Shaping a nanobody to a winged helix-turn-helix domain

The surface covered by this nanobody combines hydrophobic helix side chains, an exposed strand edge and the loops around them. It belongs to a winged helix-turn-helix domain-containing protein from Coriobacteriales. All structures and binding effects described here are computed, not measured.

Target sequence: MNGRPVELARKDFDIVALLAKRPGQVFDRAMVHDLAWDEPGDPSVVTEHIRRIRRAFAQAGCETDPIATQWGVGYSWRA

Starting nanobody: EVQLVESGGGTVQPGGSLRLSCEVSGTLSSFNIWGWDRQAPGKQRELVATINDEGSADYADSVKGRFAISRDKDKNTVYLEMNNLKPEDTAVYYCDVITIYIPGGKIYVSWGQGTQVTVSS

Backbone model:
């Protein structure tokens, strides 16, 4: 009865893998973009990717949001 | 395929201690993030502590300094040591695991059935 899939696009998966390896570490949008993308780009796109990740975990039945927003700073894998 | 069973809950007085255990059966991937959530009656479920396969741990601010998460790799078991318990720690505690399959790009979440912790004044 356990083991519910979290449906993610490739880039969303890359961001989850980045954050989950360092629980509690805060990554700002530029850091997330630099580490998850191969080329320079607009870090503002990260916000929409984070929203999609949160939705995917909720749709899998996760009642706690695994990603914390550190307002004015960035994102971290929550505890 | 993966089953998680929590144990070690019970009733204690304020200031007391409990140790929760989560036994895991089934096949796990090469990268897992283990966690403990809790939910008090009428409240939202909240994340308490996490630990990954590399041993990196993090805690909710409300339990930092009082709770400790750990793993026994040989027994495939995750623990939550709870010290200096307070009435606000009263909740059902759930063990969970997020399994990340880096080859193939898949993520799964699994939860146990929960164990009750009651801190009565």
């Amino acid at each position: 009865m356990n083991g519910r899939p979290v449906e993610l696009a490739r880039k969303d998966f890359d961001i989850v893998a980045l954050l989950a390896k360092r629980p509690g570490q805060v990554f700002d949008r530029a850091m997330v973009h630099d580490l998850a993308w191969d080329e320079p780009g607009d870090p503002s796109v990260v916000t929409e990717h984070i929203r999609r990740i949160r939705r995917a975990f909720a749709q899998a039945g996760c009642e706690t949001d695994p990603i914390a927003t550190q307002w004015g700073v960035g994102y971290s894998w929550r505890a | 395929e993966v089953q998680l069973v929590e144990s070690g809950g019970g009733t204690v007085q304020p200031g007391g201690s409990l140790r929760l255990s989560c036994e895991v059966s089934g096949t796990l991937s090469s990268f897992n993030i283990w966690g403990w959530d809790r939910q008090a009656p009428g409240k939202q479920r909240e994340l308490v502590a996490t630990i990954n396969d590399e041993g990196s741990a993090d805690y909710a601010d409300s339990v930092k300094g009082r709770f400790a998460i750990s793993r026994d790799k040989d027994k495939n078991t995750v623990y939550l040591e709870m010290n200096n318990l307070k009435p606000e720690d009263t909740a059902v505690y759930y063990c969970d695991v997020i399994t990340i399959y880096i080859p193939g790009g898949k993520i799964y979440v699994s939860w146990g059935q929960g164990t009750q912790v009651t801190v009565s004044s």

Numbering runs sequentially along each chain, without an antibody scheme, and residues belong to the binder unless marked as the target's. Each mutant is made from and compared with the reference, the best design so far, which is initially the starting nanobody.

The first mutant combines D58S, Y108D and S110T. Asp58 in CDR2 lies against target Pro23 and Ala79. In CDR3, Tyr108 rests on target Gly3 and Pro5, and Ser110 hydrogen-bonds to that glycine's backbone. Predicted binding is greatly reduced, and no reliable complex emerges to show which replacement is responsible.

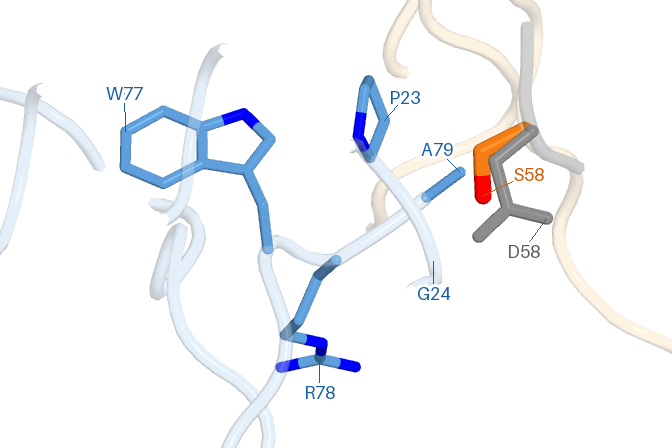
D58S is overlaid on the reference pose near target Pro23 and Ala79, with the old side chain gray, the new one orange and target residues blue. Dashes in these pictures mark polar contacts in a single prediction; a bond that most other predictions lack is treated as absent in the text.

D58I, Y108D and S110W alter the same contacts with the target's loops and N-terminal region. Again predicted binding is sharply reduced, with no dependable pose. Both mutants trade the ring of Tyr108 for a carboxylate, a poor partner for proline, which may be a shared cause.

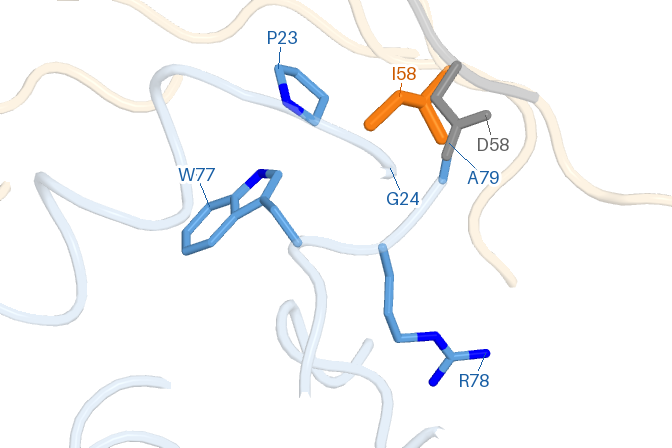
D58I is overlaid on the reference pose beside target Pro23, Gly24 and Ala79.

E54R reverses the charge of Glu54, which forms a salt bridge with target Lys21, while Y108H changes the ring over target Gly3 and Pro5. The pair greatly reduces predicted binding. The geometry is uncertain, but repulsion from the lysine and poorer ring packing are both plausible.

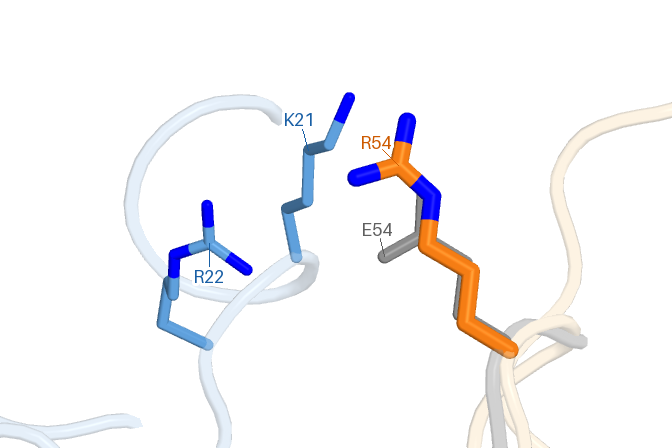
E54R is placed on the reference pose near target Lys21 and Arg22.

Next come Y59A and V109S. Tyr59 only grazes target Ala79, whereas Val109 pairs its backbone with target Arg4 and sets its side chain against target Phe57. Predicted binding is reduced. No clear pose results, though a small polar serine probably suits the phenyl ring less well than valine.

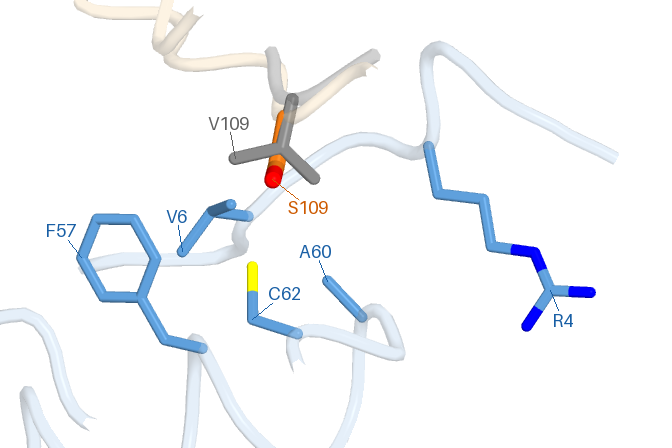
V109S is shown with target Arg4, Val6 and Phe57.

N52L and S110T change side chains that hydrogen-bond to the target backbone, at Lys21 and Gly3 respectively. Asn52 also touches target Pro23. This mutant has reduced predicted binding and an uncertain placement. Leucine cannot make asparagine's side-chain hydrogen bond, which may contribute.

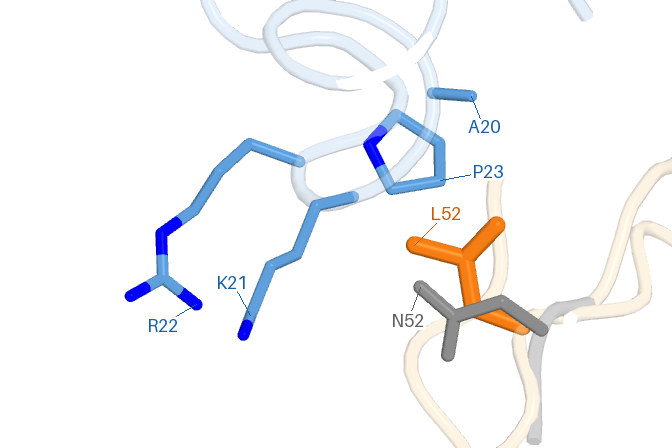
N52L is overlaid on the reference pose by target Lys21 and Pro23.

I33F enlarges a CDR1 residue resting on target Ala20, and Y101V shrinks one that skims target Phe13. Together they reduce predicted binding. Crowding at position 33 is possible, but there is no trustworthy complex in which to check it.

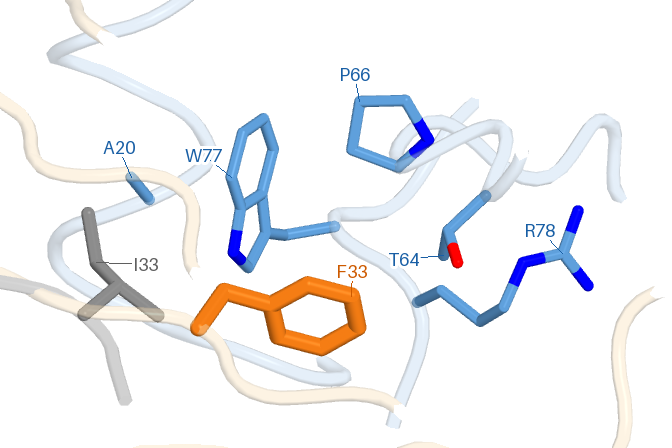
I33F is shown with target Ala20, Trp77 and Arg78.

F31H, S56N and I100F span the three CDRs. Phe31 covers target Ala20 and Lys21, Ser56 brushes target Pro23, and Ile100 meets target Phe13. Predicted binding is essentially unchanged, so the reference stays. Phe100 extends across target Phe13, Val16 and Ala17, and Asn56 bonds to the backbone of target Lys21, but His31 holds no lasting contact. Gains and losses may cancel.

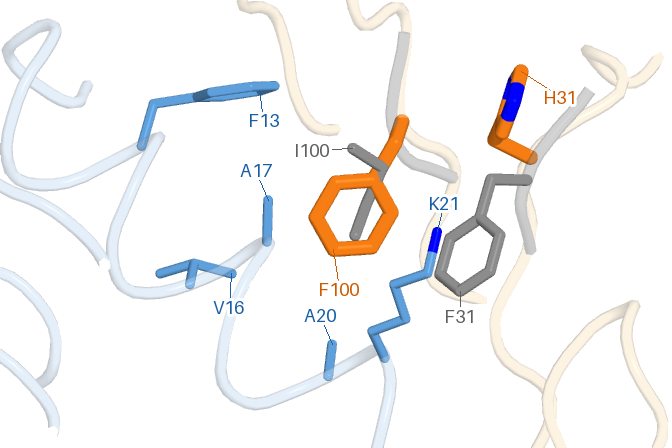
I100F and F31H are shown along target Phe13, Val16, Ala17, Ala20 and Lys21.

Consider Y101H, I107F and S110K. Ile107 pairs its backbone with target Val6 and nestles among target Val6, Phe13, Val16 and Phe57. Tyr101 lightly touches target Phe13, and Ser110 bonds to target Gly3. Predicted binding is strongly reduced, leaving no credible pose. One possibility is that a rigid ring fits poorly into the space isoleucine occupies.

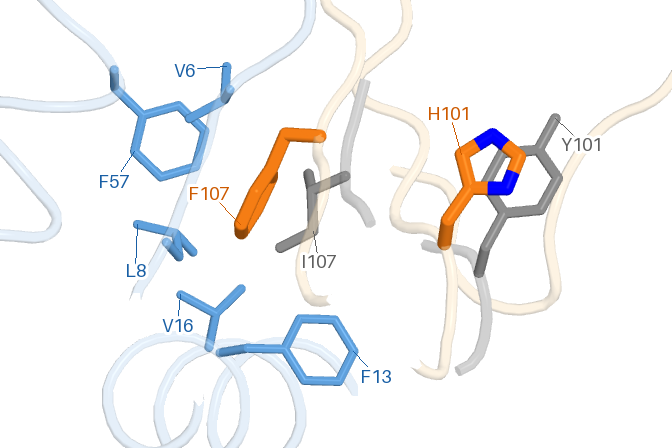
I107F and Y101H are shown with target Val6, Phe13, Val16 and Phe57.

Another mutant carries I33V, I100F and G105P. Ile33 contacts target Ala20, while Ile100 and, faintly, Gly105 contact target Phe13. Predicted binding is greatly improved, and all three replacements enter the reference. Val33 now meets target Trp77, Phe100 spreads over target Phe13, Val16, Ala17, Ala20 and Trp77, and Pro105 leans on target Phe13. New hydrogen bonds link Thr50 to target Trp77, Asn52 to the backbone of target Ala20, and the Pro103 backbone to target Arg10. Since I100F also appeared in a neutral mutant, context seems to matter: Phe31 is retained here, valine may make room for the ring, and proline may stiffen the loop.

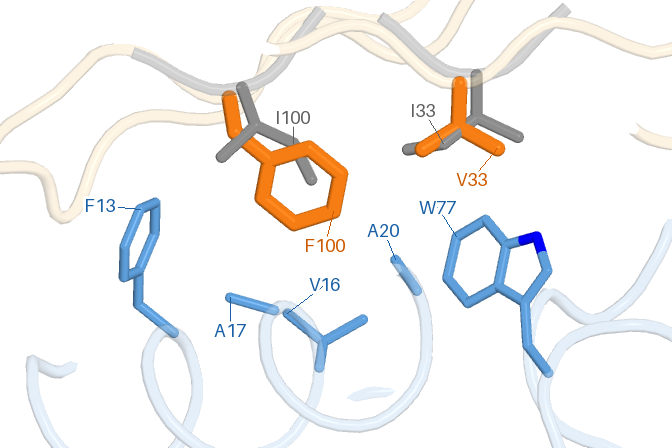
I100F and I33V are shown against target Phe13, Val16, Ala17, Ala20 and Trp77.

T50D, G104D and V109Q follow. Thr50 hydrogen-bonds to target Trp77 and the Gly104 backbone to target Arg10, while Val109 pairs with target Arg4 and touches target Phe57 and Cys62. The result is much reduced predicted binding, without a settled pose. As with serine earlier, a polar residue at 109 may be unsuited to its nonpolar neighbors.

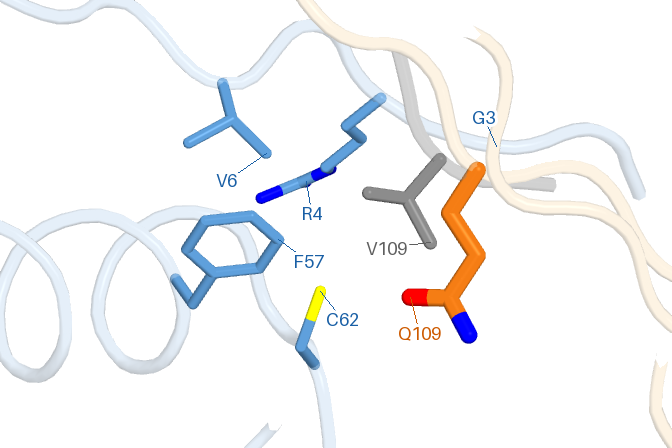
V109Q is shown near target Arg4, Phe57 and Cys62.

D58N, G104T and Y108E affect, in order, contacts with target Pro23 and Gly24, the bond to target Arg10, and packing along target Gly3 to Pro5. Predicted binding is greatly reduced, and the complex is poorly defined. Every mutant lacking Tyr108 fares badly, which suggests that its ring matters, although it is never replaced alone.

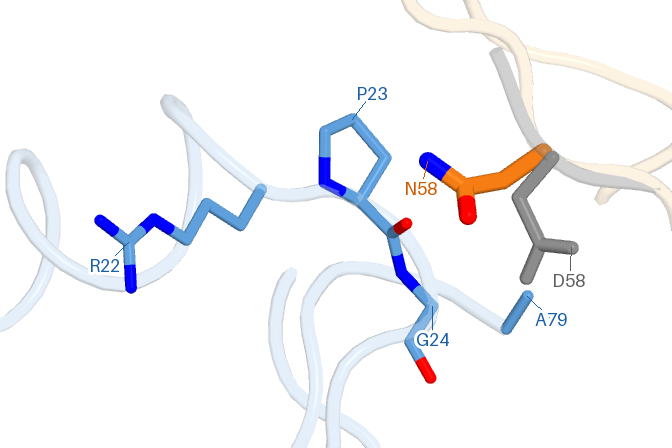
D58N is laid onto the reference pose near target Pro23, Gly24 and Ala79.

In Y59R, D96E and I98P, only Ile98 starts with stable contacts, against target Phe57 and Trp77. Predicted binding is heavily reduced. No reliable structure is available, but proline removes a backbone hydrogen-bond donor and could distort the base of CDR3.

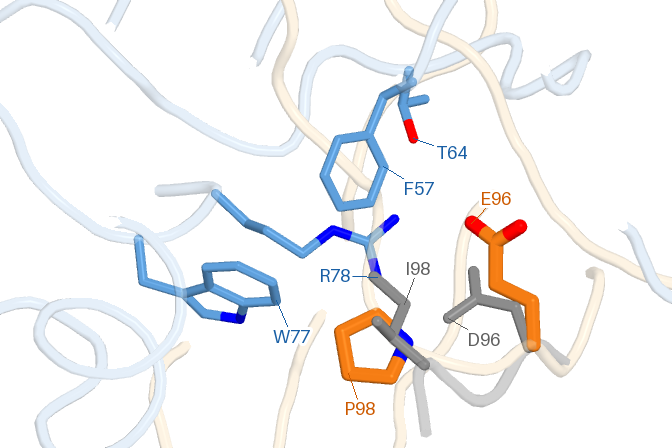
I98P and D96E are overlaid on the reference pose by target Phe57, Trp77 and Arg78.

D58N is now paired with I102F. Asp58 lies on target Pro23 and Gly24, and Ile102 on target Phe13. Predicted binding is improved, making this the reference. Asn58 keeps its packing and hydrogen-bonds to the target backbone at Pro23 and Ala79, while Phe102 covers target Phe13 and Ala17. An amide can donate hydrogen bonds where a carboxylate cannot, and a ring offers more nonpolar surface, so either may help. The earlier loss with D58N probably reflects its companions.

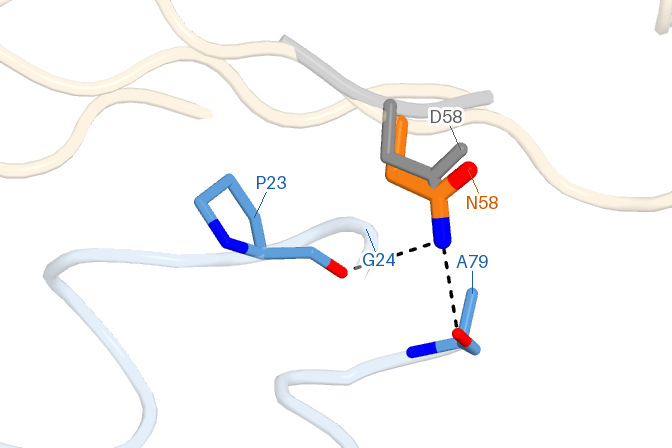
D58N is shown with target Pro23, Gly24 and Ala79.

V33D, Y101N and F102K replace the valine on target Trp77, the tyrosine at the edge of target Phe13, and the ring over target Phe13 and Ala17. They greatly reduce predicted binding. Asp33 gains a hydrogen bond to target Trp77 and a salt bridge to target Arg78, but framework Asp37 loses its own bridge to that arginine. Lys102 sits near the like-charged target Lys21. The new polar contacts apparently fail to repay the repulsion and lost hydrophobic packing.

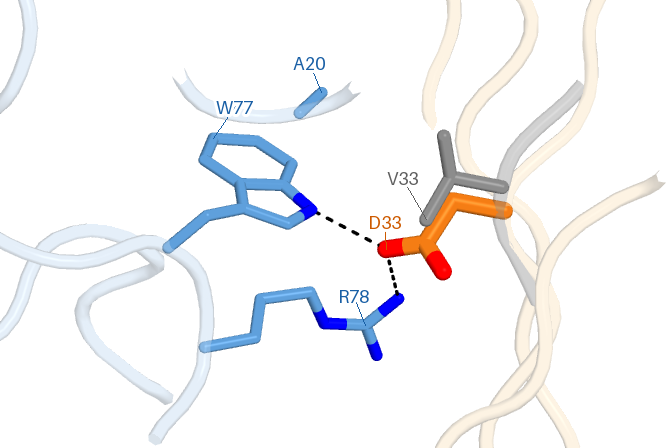
V33D is shown beside target Ala20, Trp77 and Arg78.

Take W34F, I98Y and P103R. Trp34 has no persistent target contact, Ile98 touches target Phe57 and Trp77, and the Pro103 backbone bonds to target Arg10. Predicted binding is improved, and the reference takes up all three. Tyr98 retains isoleucine's partners, reaches target Pro66 and Arg78, and hydrogen-bonds to target Thr64. Phe34 stays out of steady contact, and Arg103 only brushes target Arg10, which now bonds to the Phe102 backbone. Tyrosine's ring and polar tip offer the likeliest explanation, though its effect is not isolated.

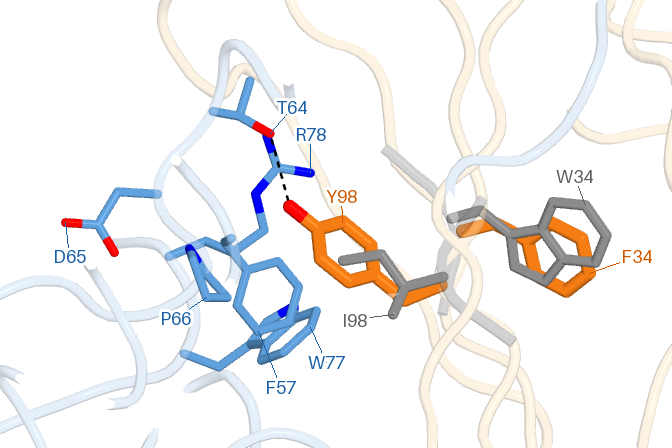
I98Y and W34F are shown with target Phe57, Thr64, Pro66, Trp77 and Arg78.

N58Y, F100Y and I107Y each introduce tyrosine. Asn58 touches target Pro23 and Gly24 and bonds to target Ala79, Phe100 spans the target from Phe13 to Ala20 and Trp77, and Ile107 sits among target Leu8, Phe13, Val16 and Phe57. Predicted binding is sharply reduced, with no convincing pose. Excess bulk, as suspected for I107F, or a hydroxyl buried without a partner could be responsible.

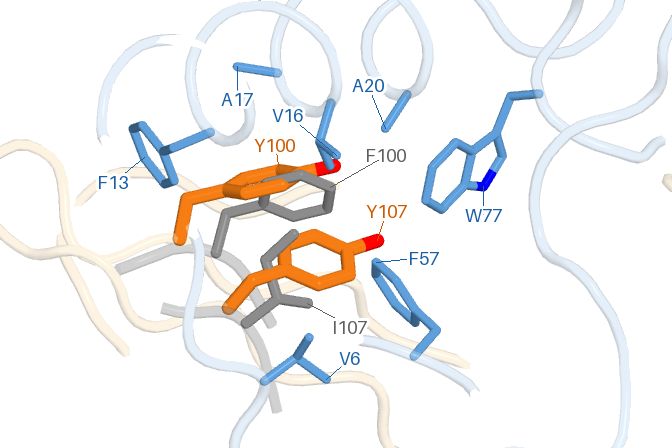
I107Y and F100Y are shown among target Val6, Phe13, Val16, Phe57 and Trp77.

T50F, N58R and Y98N change the hydrogen-bonding partners of target Trp77, Ala79 and Thr64, respectively. Here predicted binding is greatly reduced and the arrangement unresolved. Larger residues may crowd the CDR2 contact, while asparagine probably fills too little of the space around position 98.

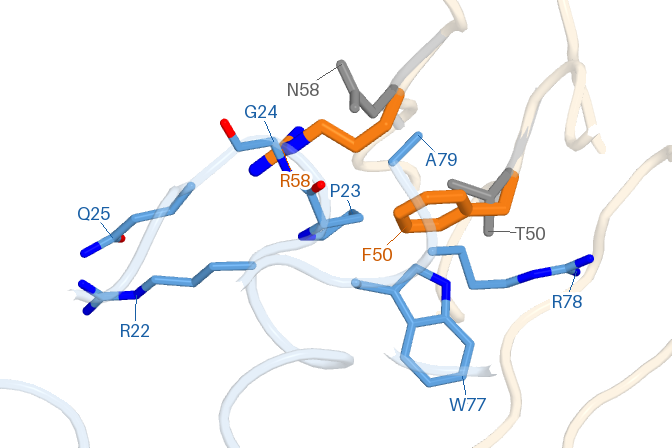
N58R and T50F are overlaid on the reference pose near target Pro23, Gly24, Trp77 and Ala79.

D96T and Y98E act at the base of CDR3, where Asp96 now forms a salt bridge with target Arg78 and Tyr98 lies among target Phe57, Thr64, Pro66, Trp77 and Arg78. Predicted binding is strongly reduced. Glu98 bridges to target Arg78, but Thr96 has no stable contact, Asp37 loses its salt bridge, and Val33 and Thr50 lose interactions with target Trp77. A new charge pair seems a poor exchange for the ring and the surrounding network.

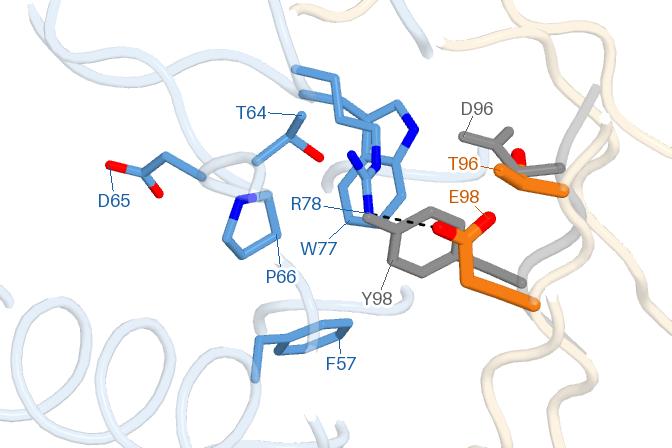
Y98E and D96T are shown with target Phe57, Thr64, Trp77 and Arg78.

The best design overall carries I33V, W34F, D58N, I98Y, I100F, I102F, P103R and G105P. Its predicted binding is greatly improved over the start, and its interface is modelled with confidence.

Final sequence: EVQLVESGGGTVQPGGSLRLSCEVSGTLSSFNVFGWDRQAPGKQRELVATINDEGSANYADSVKGRFAISRDKDKNTVYLEMNNLKPEDTAVYYCDVYTFYFRGPKIYVSWGQGTQVTVSS

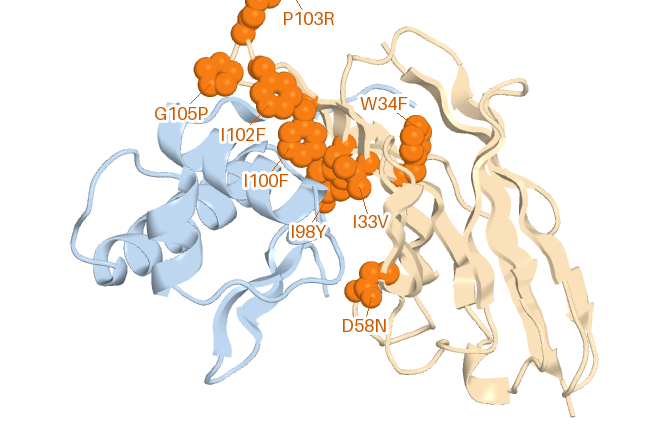
The whole final complex shows the target in pale blue and the binder in pale orange, with side chains that differ from the start as orange spheres.

The predictions favor a binder that covers the target helix from Phe13 to Lys21 with nonpolar rings: phenylalanines at 31, 100 and 102, supported by Pro105. Around target Trp77, they favor a compact valine at 33 and tyrosine at 98. Along the target's strand edge, Ile107 and Val109 combine backbone pairing with aliphatic packing, with Tyr108 between them. The favored polar residues have specific partners: Thr50 bonds to target Trp77, Asn52 and Asn58 bond to the target backbone, and Asp37 and Asp96 pair with target Arg78.

Because replacements always come in groups, the cautions for individual positions are inferences. The predictions favor avoiding aromatic bulk at 33, 50 and 107, polar side chains at 109, loss of tyrosine at 98 or 108, and positive charge near target Lys21. They also favor keeping hydrophobic packing over exchanging it for a new salt bridge.